The target is the ferredoxin subunit of a bacterial 3-phenylpropionate/cinnamic acid dioxygenase: MSYRVGPADQLPEGEALLVEAKDSGAIEDIAVFHAEDGNFYALQDECTHEVASLSEGWIDGCEVECPLHSSSFDLRTGKVLCMPATKDARTYKVSVVDGNLELDI

The starting binder is a nanobody (VHH) of 117 residues: QVQLVESGGGLVQAGGSLRLSCAASGILIEDYSLAWYRQDPGKQRALVARINRLLETKYDDSVKGRFTISRDNAKNTVHLQMNSLKPEDTAVYYCNAFNPRLLRNYWGQGTQVTVSS

Backbone model:
């Protein structure tokens, strides 16, 4: 099932968007990232260490740093890259269809 | 109607300083990630500096240590302090505001910065 997020050209490179579960119908909030490689990626929004929003985190290349805890994750795979988090983040498929970001949920 | 209005650009000698200001109306910047971009003729806009809602900052490598981005949520303004200016800093600078919850993205009109040797 796909959810249309909005125009891809409205998400600047290096920024992320929160897609709330109440809007998408997904089981959880999802962060959509425009990574510095020019691609889009999506992870669960909640950091796996503690309550913190990955959509508020810092993108560096294809990685995101959690805003409160210095944990970081690979945007391509969801793999945890440094402590204090020890668990990978769930990934979601995101694509650009007719100029719009779409999530596969 | 949302507007971002830049000011503070102009002509300055190398080694000098400028302070760019961006005044927002129609939005509250506290809800936005804020940035300054530059555009060279014939090129796409490139990030210079960004400041998020948590006051964390990121800079292009070419400006680290020389430029400082700041936000004043009470005055609804964002600034770029540009020190130790070089001729290669010459460009049109644009203010940008992005809402990470609503996919809303706004741009200013741009202000010219020219650095002479």
């Amino acid at each position: 099932m796909s959810y249309r997020v909005g125009p891809a050209d409205q998400l600047p490179e290096g920024e992320a968007l929160l897609v709330e579960a109440k809007d998408s119908g997904a089981i959880e909030d999802i962060a959509v990232f425009h990574a510095e490689d020019g691609n889009f990626y999506a992870l669960q929004d909640e950091c796996t260490h503690e309550v913190a929003s990955l959509s508020e985190g810092w993108i560096d290349g294809c990685e995101v740093e959690c805003p409160l805890h210095s944990s970081s994750f690979d945007l391509r795979t969801g793999k945890v890259l440094c402590m204090p988090a020890t668990k990978d983040a769930r990934t979601y498929k995101v694509s650009v269809v007719d100029g719009n970001l779409e999530l596969d949920i | 109607q949302v507007q971002l209005v830049e000011s503070g650009g102009g002509l300055v000698q190398a080694g000098g300083s400028l302070r760019l200001s961006c005044a927002a109306s129609g939005i509250l910047i506290e809800d936005y990630s804020l940035a300054w971009y530059r555009q060279d003729p014939g090129k796409q806009r490139a990030l210079v500096a960004r400041i998020n809602r948590l006051l964390e900052t990121k800079y292009d490598d070419s400006v680290k240590g020389r430029f400082t981005i700041s936000r004043d949520n009470a005055k609804n303004t964002v600034h770029l302090q540009m020190n130790s200016l070089k001729p290669e800093d010459t460009a049109v600078y644009y203010c940008n505001a992005f809402n990470p919850r609503l996919l809303r993205n706004y741009w200013g009109q741009g202000t010219q910065v020219t650095v002479s040797s």

Residues are numbered sequentially along each chain, not by an antibody scheme. The target's site includes a stretch from Val5 to Leu18, where leucines and prolines lie among polar and acidic residues, and a patch around Trp58 bordered by Glu36, Glu56, Asp60 and Glu65. The nanobody's CDR3 lies along the first stretch, CDR2 covers Trp58, and CDR1 reaches Glu15. Every structure and binding effect here comes from computational prediction, not measurement. Each variant is built on and compared with the current lead, initially the starting nanobody.

Q: Binder Thr57 in CDR2 grazes target Trp58, while Leu103 in CDR3 rests on target Gly6, Pro7, Gln10, Leu11 and Leu17. What do Thr57Ile and Leu103Phe do together?

A: The pair is computed to be favorable and becomes the current lead. Ile57 remains peripheral, and Phe103 covers the same largely nonpolar patch, perhaps more fully, though neither substitution can be credited alone. Elsewhere, binder Arg50 leaves target Trp58, and binder Glu56 approaches the like charge of target Glu65.

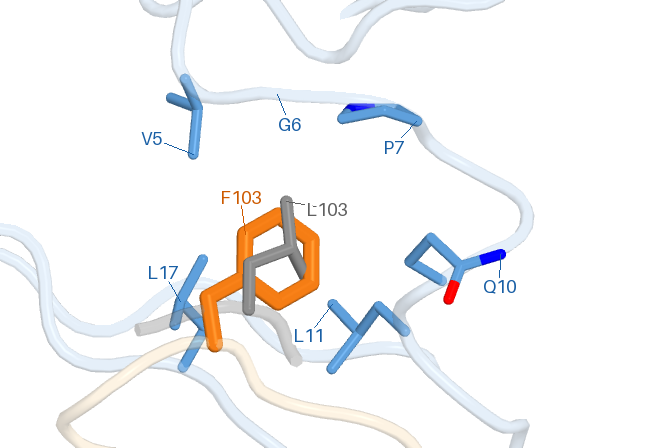
Leu103Phe beside target Pro7, Gln10, Leu11 and Leu17, with the old side chain gray, the new one orange and target residues blue. Each close-up shows one of several predicted models, with close polar atoms joined by dashes; the discussion ignores those that don't recur across predictions.

Q: Binder Ser33 in CDR1 hydrogen-bonds to target Glu15, and Ile57 skims target Trp58. How does Ser33Asp fare with Ile57Val?

A: This variant is computed to be strongly unfavorable, with no reliable placement on the target. Aspartate would bring a negative charge up to Glu15, a plausible cause, although Val57 may contribute.

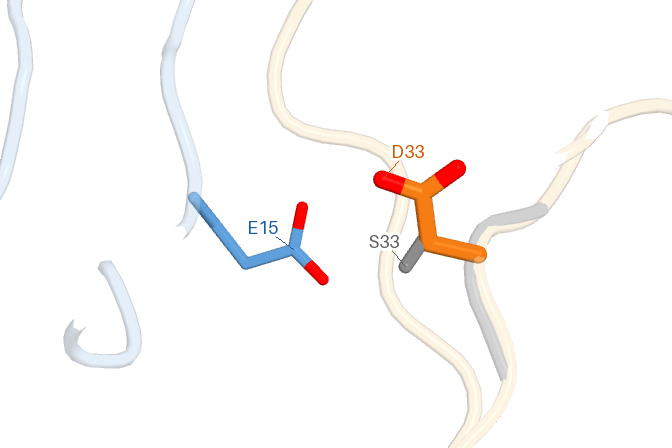
Ser33Asp near target Glu15, with the variant laid onto the earlier design's pose.

Q: Binder Arg50 in CDR2 forms a salt bridge with target Glu15, hydrogen-bonds to the Glu13 backbone and lies against Gly14 and Glu15. What follows from Arg50Met?

A: The substitution is computed to be highly unfavorable, and the binding pose becomes uncertain. Methionine keeps a long, flexible chain but lacks the charge and hydrogen-bond donors that this acidic turn probably requires.

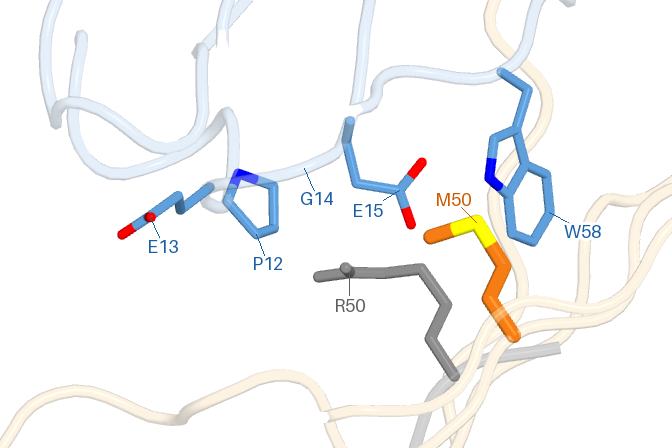
Arg50Met beside target Glu13, Gly14, Glu15 and Trp58.

Q: Binder Phe98 in CDR3 sits against target Leu11, Pro12 and Glu15. What is the effect of Phe98Met?

A: It is computed to be very unfavorable, leaving no trustworthy model of the complex. Both side chains are hydrophobic, so the flat, rigid ring may be what suits this surface.

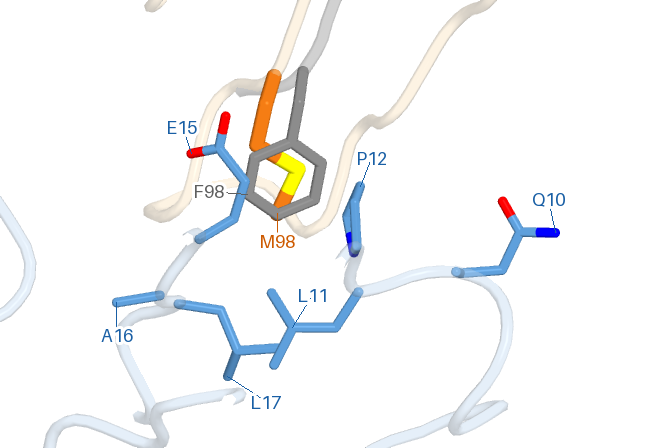
Phe98Met beside target Leu11, Pro12 and Glu15.

Q: Binder Arg50 engages target Glu13 through Glu15, and Leu54, also in CDR2, leans on target Pro67. What happens with Arg50Gly and Leu54Ser?

A: Together they are computed to be strongly unfavorable, and no dependable pose emerges. As with methionine, losing the arginine's polar contacts could be enough, so this says little about serine at 54.

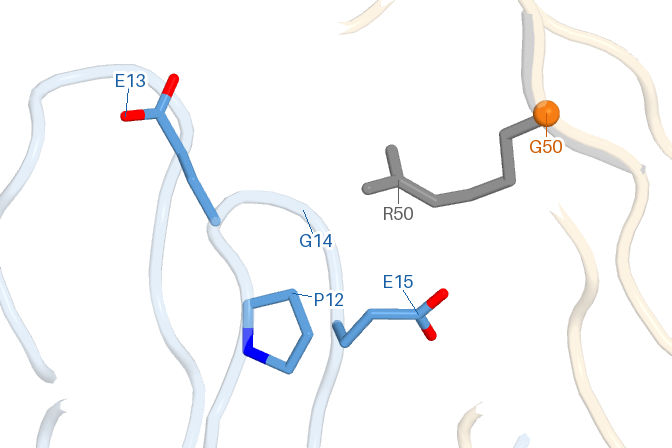
Arg50Gly near target Glu13, Gly14 and Glu15, with the variant laid onto the earlier design's pose.

Q: Binder Pro100 in CDR3 makes a backbone-to-backbone hydrogen bond with target Leu18. How does Pro100Arg compare?

A: Arginine is computed to be favorable, and the current lead now carries it. The backbone bond survives, while the new side chain forms a salt bridge with target Glu15, rests on Ser55 and Glu56, and hydrogen-bonds to their backbone. The gain likely comes from reaching polar partners unavailable to proline.

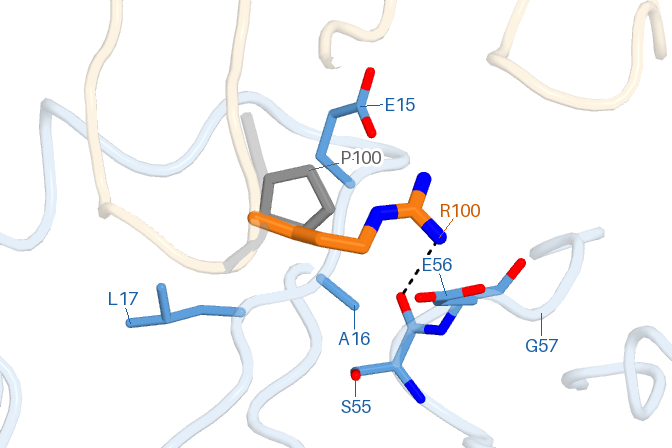
Pro100Arg among target Glu15, Ala16, Ser55 and Glu56.

Q: In CDR3, binder Arg101 brushes target Leu18, and Asn105 lies on target Gln10 and Pro12. What comes of Arg101Ala with Asn105Ile?

A: The combination is computed to be heavily unfavorable. Ala101 settles against Leu18, but Ile105 makes only faint contact. Binder Tyr37 replaces Ser33 in bonding to target Glu15, while binder Arg50 loses its bond to target Glu13 and binder Lys58 its salt bridge to target Glu36. The whole interface seems to shift, and either substitution could be responsible.

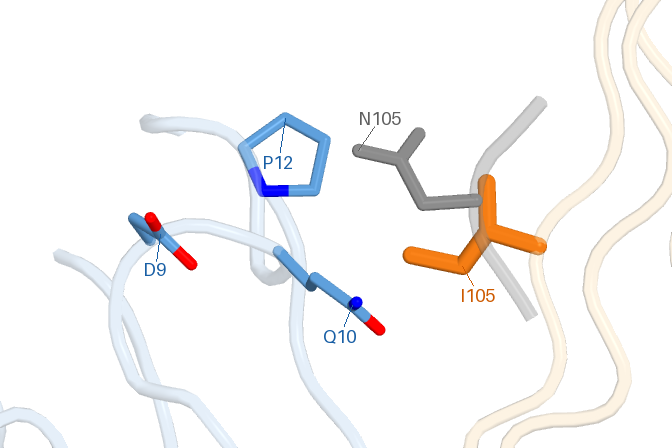
Asn105Ile beside target Asp9, Gln10 and Pro12.

Q: Binder Leu54 now only skirts target Glu56 and Pro67, while Lys58 in CDR2 lies on target Trp58 and forms salt bridges with Glu36 and Asp60. What do Leu54Trp and Lys58Met bring?

A: A large unfavorable effect is computed, with no credible docking. Methionine cannot pair with the acids, and tryptophan may be too bulky, but the effects cannot be separated.

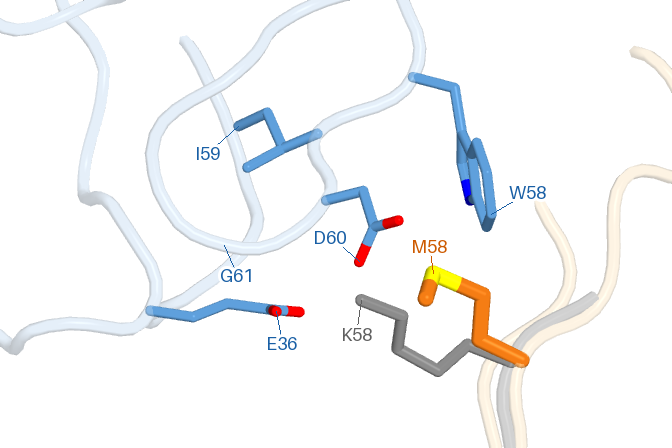
Lys58Met near target Glu36, Trp58 and Asp60, with the variant laid onto the earlier design's pose.

Q: Binder Arg100 contacts target Glu15, Ser55 and Glu56, and its backbone bonds to Leu18. Where does Arg100Val lead?

A: Valine is computed to be very unfavorable, and the nanobody's position is unresolved. It cannot make arginine's polar side-chain contacts. Yet proline held a pose without them, so valine's branching near the backbone may also disturb the loop.

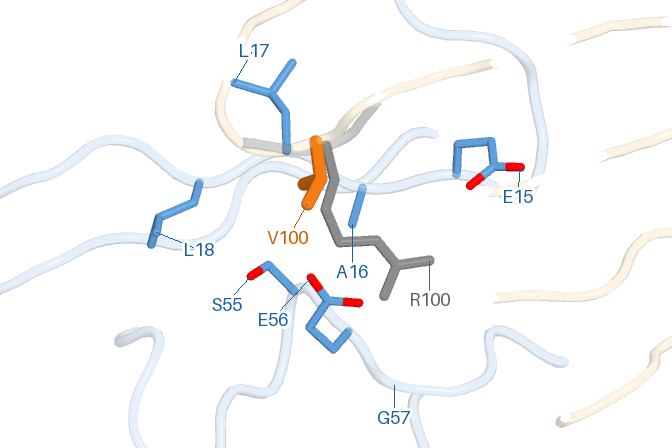
Arg100Val among target Glu15, Leu18, Ser55 and Glu56.

Q: Binder Phe103 now covers target Val5, Gly6, Pro7, Gln10, Leu11 and Leu17. What does Phe103Trp do?

A: This substitution is computed to be strongly unfavorable and yields no convincing pose. The patch accommodates leucine and phenylalanine, so the larger indole may simply not fit.

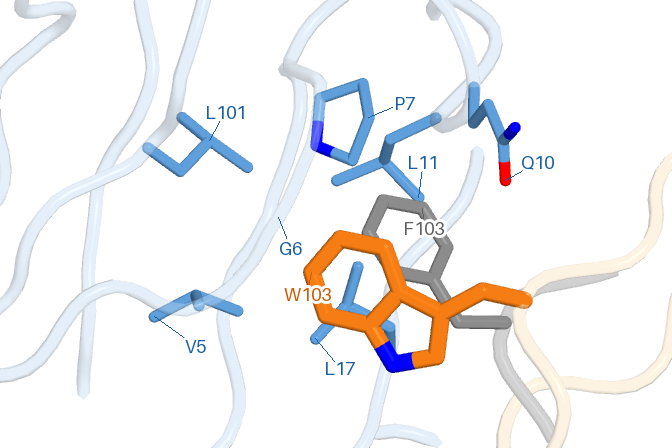
Phe103Trp beside target Val5, Pro7, Leu11 and Leu17.

Q: Binder Phe98 spans target Leu11, Pro12 and Glu15. How does Phe98Leu fare?

A: The computed effect is highly unfavorable. Leu98 keeps Glu15 but loses Leu11 and Pro12. Despite some new contacts, binder Ser33, Arg50 and Lys58 lose polar links to target Glu15, Glu13 and Glu36, respectively. The ring probably helps seat the whole nanobody.

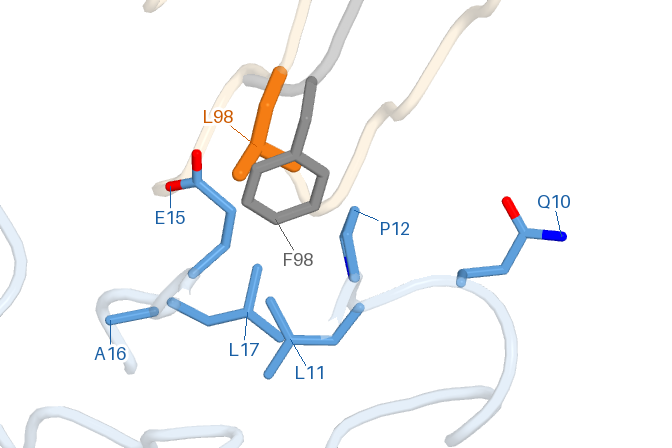
Phe98Leu beside target Leu11, Pro12 and Glu15.

Q: Binder Asn52 in CDR2 lightly touches target Trp58, and Phe103 occupies the patch around target Leu11 and Leu17. What results from Asn52Met plus Phe103Tyr?

A: The pair is computed to be severely unfavorable, without a reliable pose. Tyrosine's hydroxyl could be crowded or left unpaired against nonpolar residues, although Met52 is not ruled out.

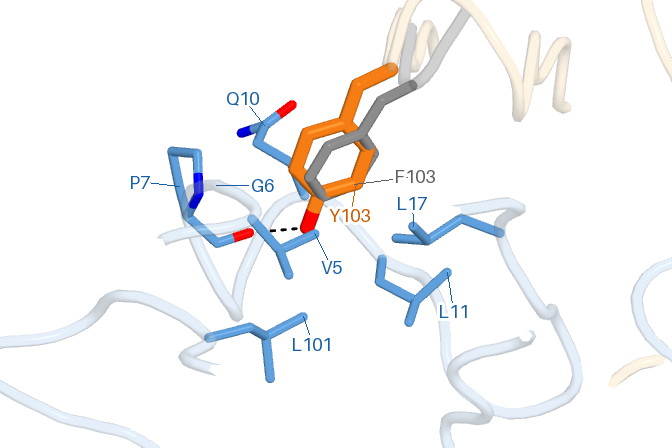
Phe103Tyr beside target Val5, Pro7, Leu11 and Leu17.

Q: Binder Arg101 has a glancing contact with target Leu18. What is the effect of Arg101Lys?

A: Lysine is computed to be roughly neutral, so the current lead keeps arginine. Lys101 lies against Leu18, binder Arg100 switches its salt bridge from target Glu15 to Glu56, and binder Lys58 loses its bridge to target Asp60. Either long, basic side chain appears to serve at 101.

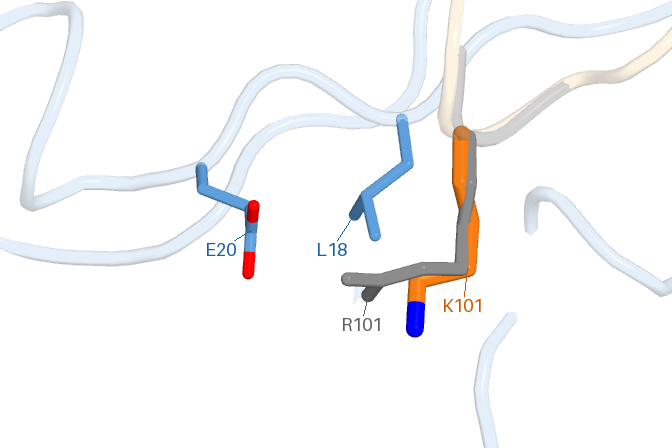
Arg101Lys near target Leu18 and Glu20.

Q: Binder Glu56 in CDR2 rests on target Trp58, close to target Glu65. What happens with Glu56Arg?

A: The charge reversal is computed to be favorable and joins the current lead. Arg56 stays on Trp58 and forms a salt bridge with Glu65, probably turning repulsion into attraction. Binder Arg100 also moves its salt bridge from target Glu15 to target Glu56 and hydrogen-bonds to the Ser55 side chain.

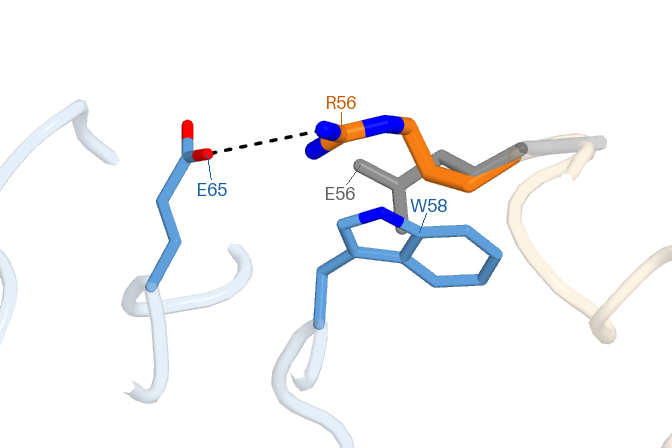
Glu56Arg beside target Trp58 and Glu65.

Q: Binder Ile57 sits at the fringe of target Trp58. How does Ile57Leu compare?

A: It is computed to be about neutral and is not carried forward. Leucine is equally peripheral, which may explain why its different branching matters so little.

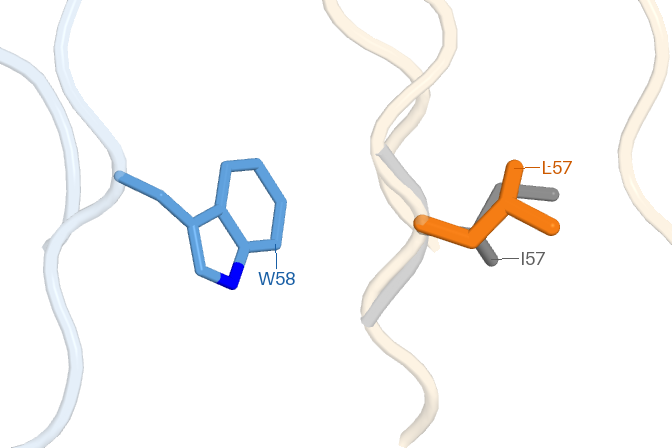
Ile57Leu near target Trp58.

Q: Binder Arg100 engages target Leu18, Ser55 and Glu56, while Phe103 covers the patch around target Leu11 and Leu17. What do Arg100Leu and Phe103Tyr do together?

A: They are computed to be strongly unfavorable, and the complex cannot be modelled with confidence. Leucine gives up polar contacts, and tyrosine brings a hydroxyl to a mostly nonpolar surface. Either may be costly, and neither is tested alone.

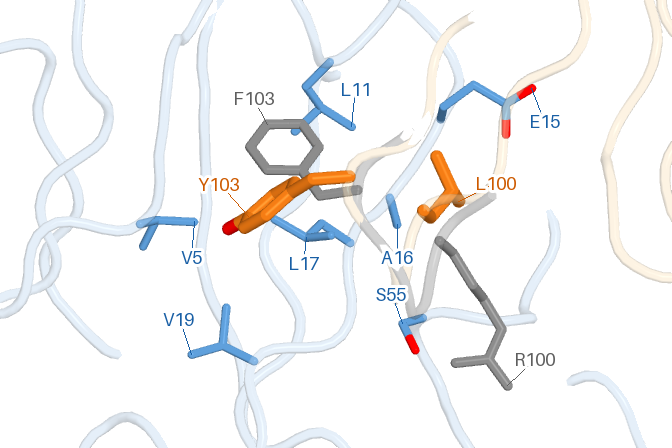
Phe103Tyr and Arg100Leu near target Leu11, Glu15, Leu17 and Ser55, with the variant laid onto the earlier design's pose.

Q: Binder Ile57 grazes target Trp58, and Arg100 bonds to target Leu18, Ser55 and Glu56. What follows from Ile57Thr with Arg100Tyr?

A: This variant is computed to be unfavorable. Thr57 stays marginal. Tyr100 keeps the Leu18 backbone bond, lies on Leu18, Ser55 and Glu56, and hydrogen-bonds to Glu56 in place of the salt bridge. Binder Arg50 and Asn105 lose packing against target Glu15 and Gln10, respectively. The bulky ring may nudge the interface, though the return to threonine could also matter.

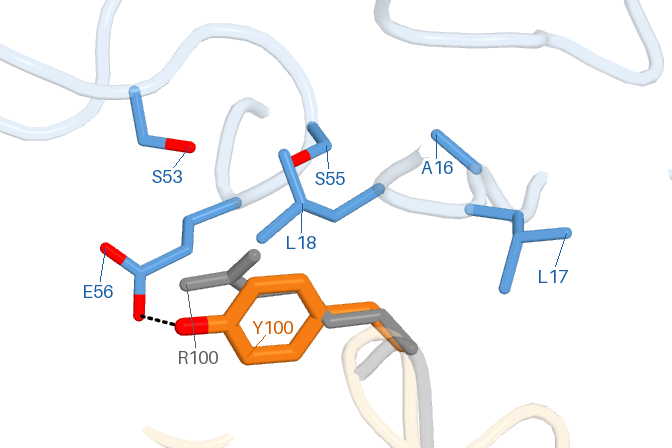
Arg100Tyr beside target Leu18, Ser55 and Glu56.

Q: Binder Phe98 still rests on target Leu11, Pro12 and Glu15. What does Phe98Pro bring?

A: Proline is computed to be very unfavorable, with no dependable pose. Like methionine and leucine, it presumably cannot replace the aromatic face, and it may also distort the CDR3 backbone.

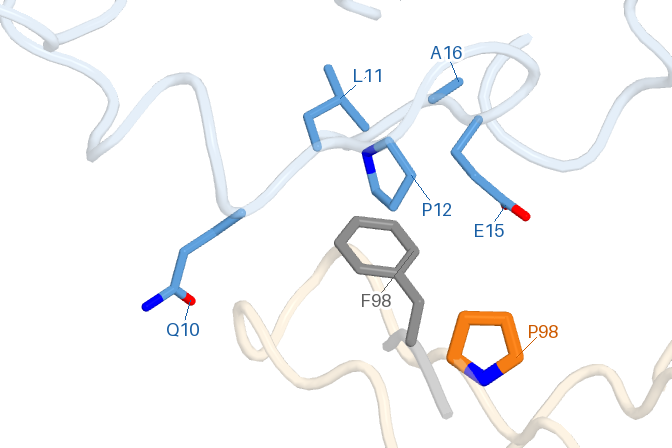
Phe98Pro beside target Leu11, Pro12 and Glu15.

Q: Binder Arg100 bonds to the target's Leu18 backbone and Ser55, and forms a salt bridge with Glu56. How does Arg100His fare?

A: The computed effect is essentially neutral, and the current lead stands. His100 keeps the backbone bond, rests on Ser55 and Glu56, and hydrogen-bonds to Glu56, while binder Asn105 slips off target Gln10. A compact polar ring can apparently do the job without a salt bridge.

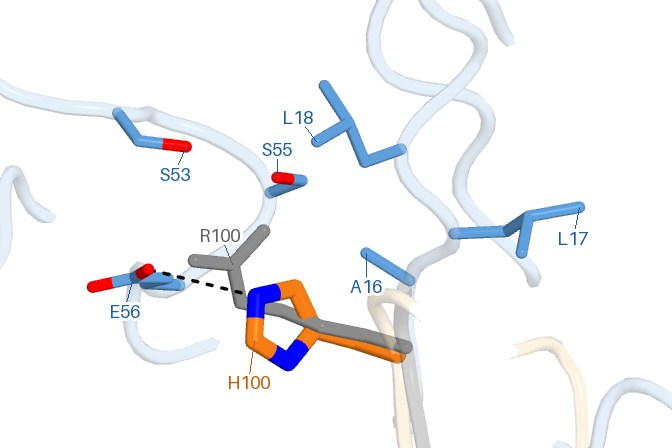
Arg100His beside target Leu18, Ser55 and Glu56.

The best design overall carries Glu56Arg, Thr57Ile, Pro100Arg and Leu103Phe. It is computed to be far more favorable than the start, with a confidently predicted interface.

Its sequence is: QVQLVESGGGLVQAGGSLRLSCAASGILIEDYSLAWYRQDPGKQRALVARINRLLRIKYDDSVKGRFTISRDNAKNTVHLQMNSLKPEDTAVYYCNAFNRRLFRNYWGQGTQVTVSS

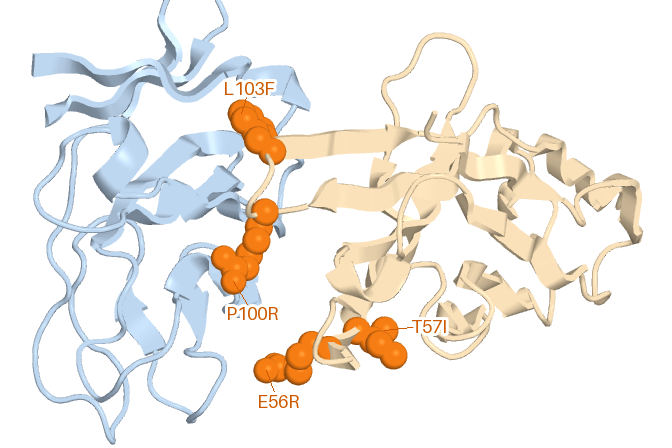
The whole final complex, with the target pale blue, the binder pale orange and the side chains that differ from the start as orange spheres.

The predictions favor a binder that meets this target's acids with basic or hydrogen-bonding groups and its nonpolar patches with closely fitted rings. In CDR2, they favor Arg50 against target Glu13 and Glu15, and Arg56 against target Trp58 and Glu65. Binder Ser33 and Lys58 complete the modelled polar network, though they are changed only in pairs. In CDR3, they favor Phe98 over target Leu11 and Pro12, Phe103 over target Pro7, Leu11 and Leu17, and arginine or histidine at 100, reaching target Ser55 and Glu56 while the backbone bonds to Leu18. Binder position 57 tolerates leucine, and 101 tolerates lysine.

The predictions argue against removing the charge at 50, nonaromatic residues at 98, valine at 100 and tryptophan at 103. With less certainty, they also discourage tyrosine at 103 and placing an acid beside one of the target's own.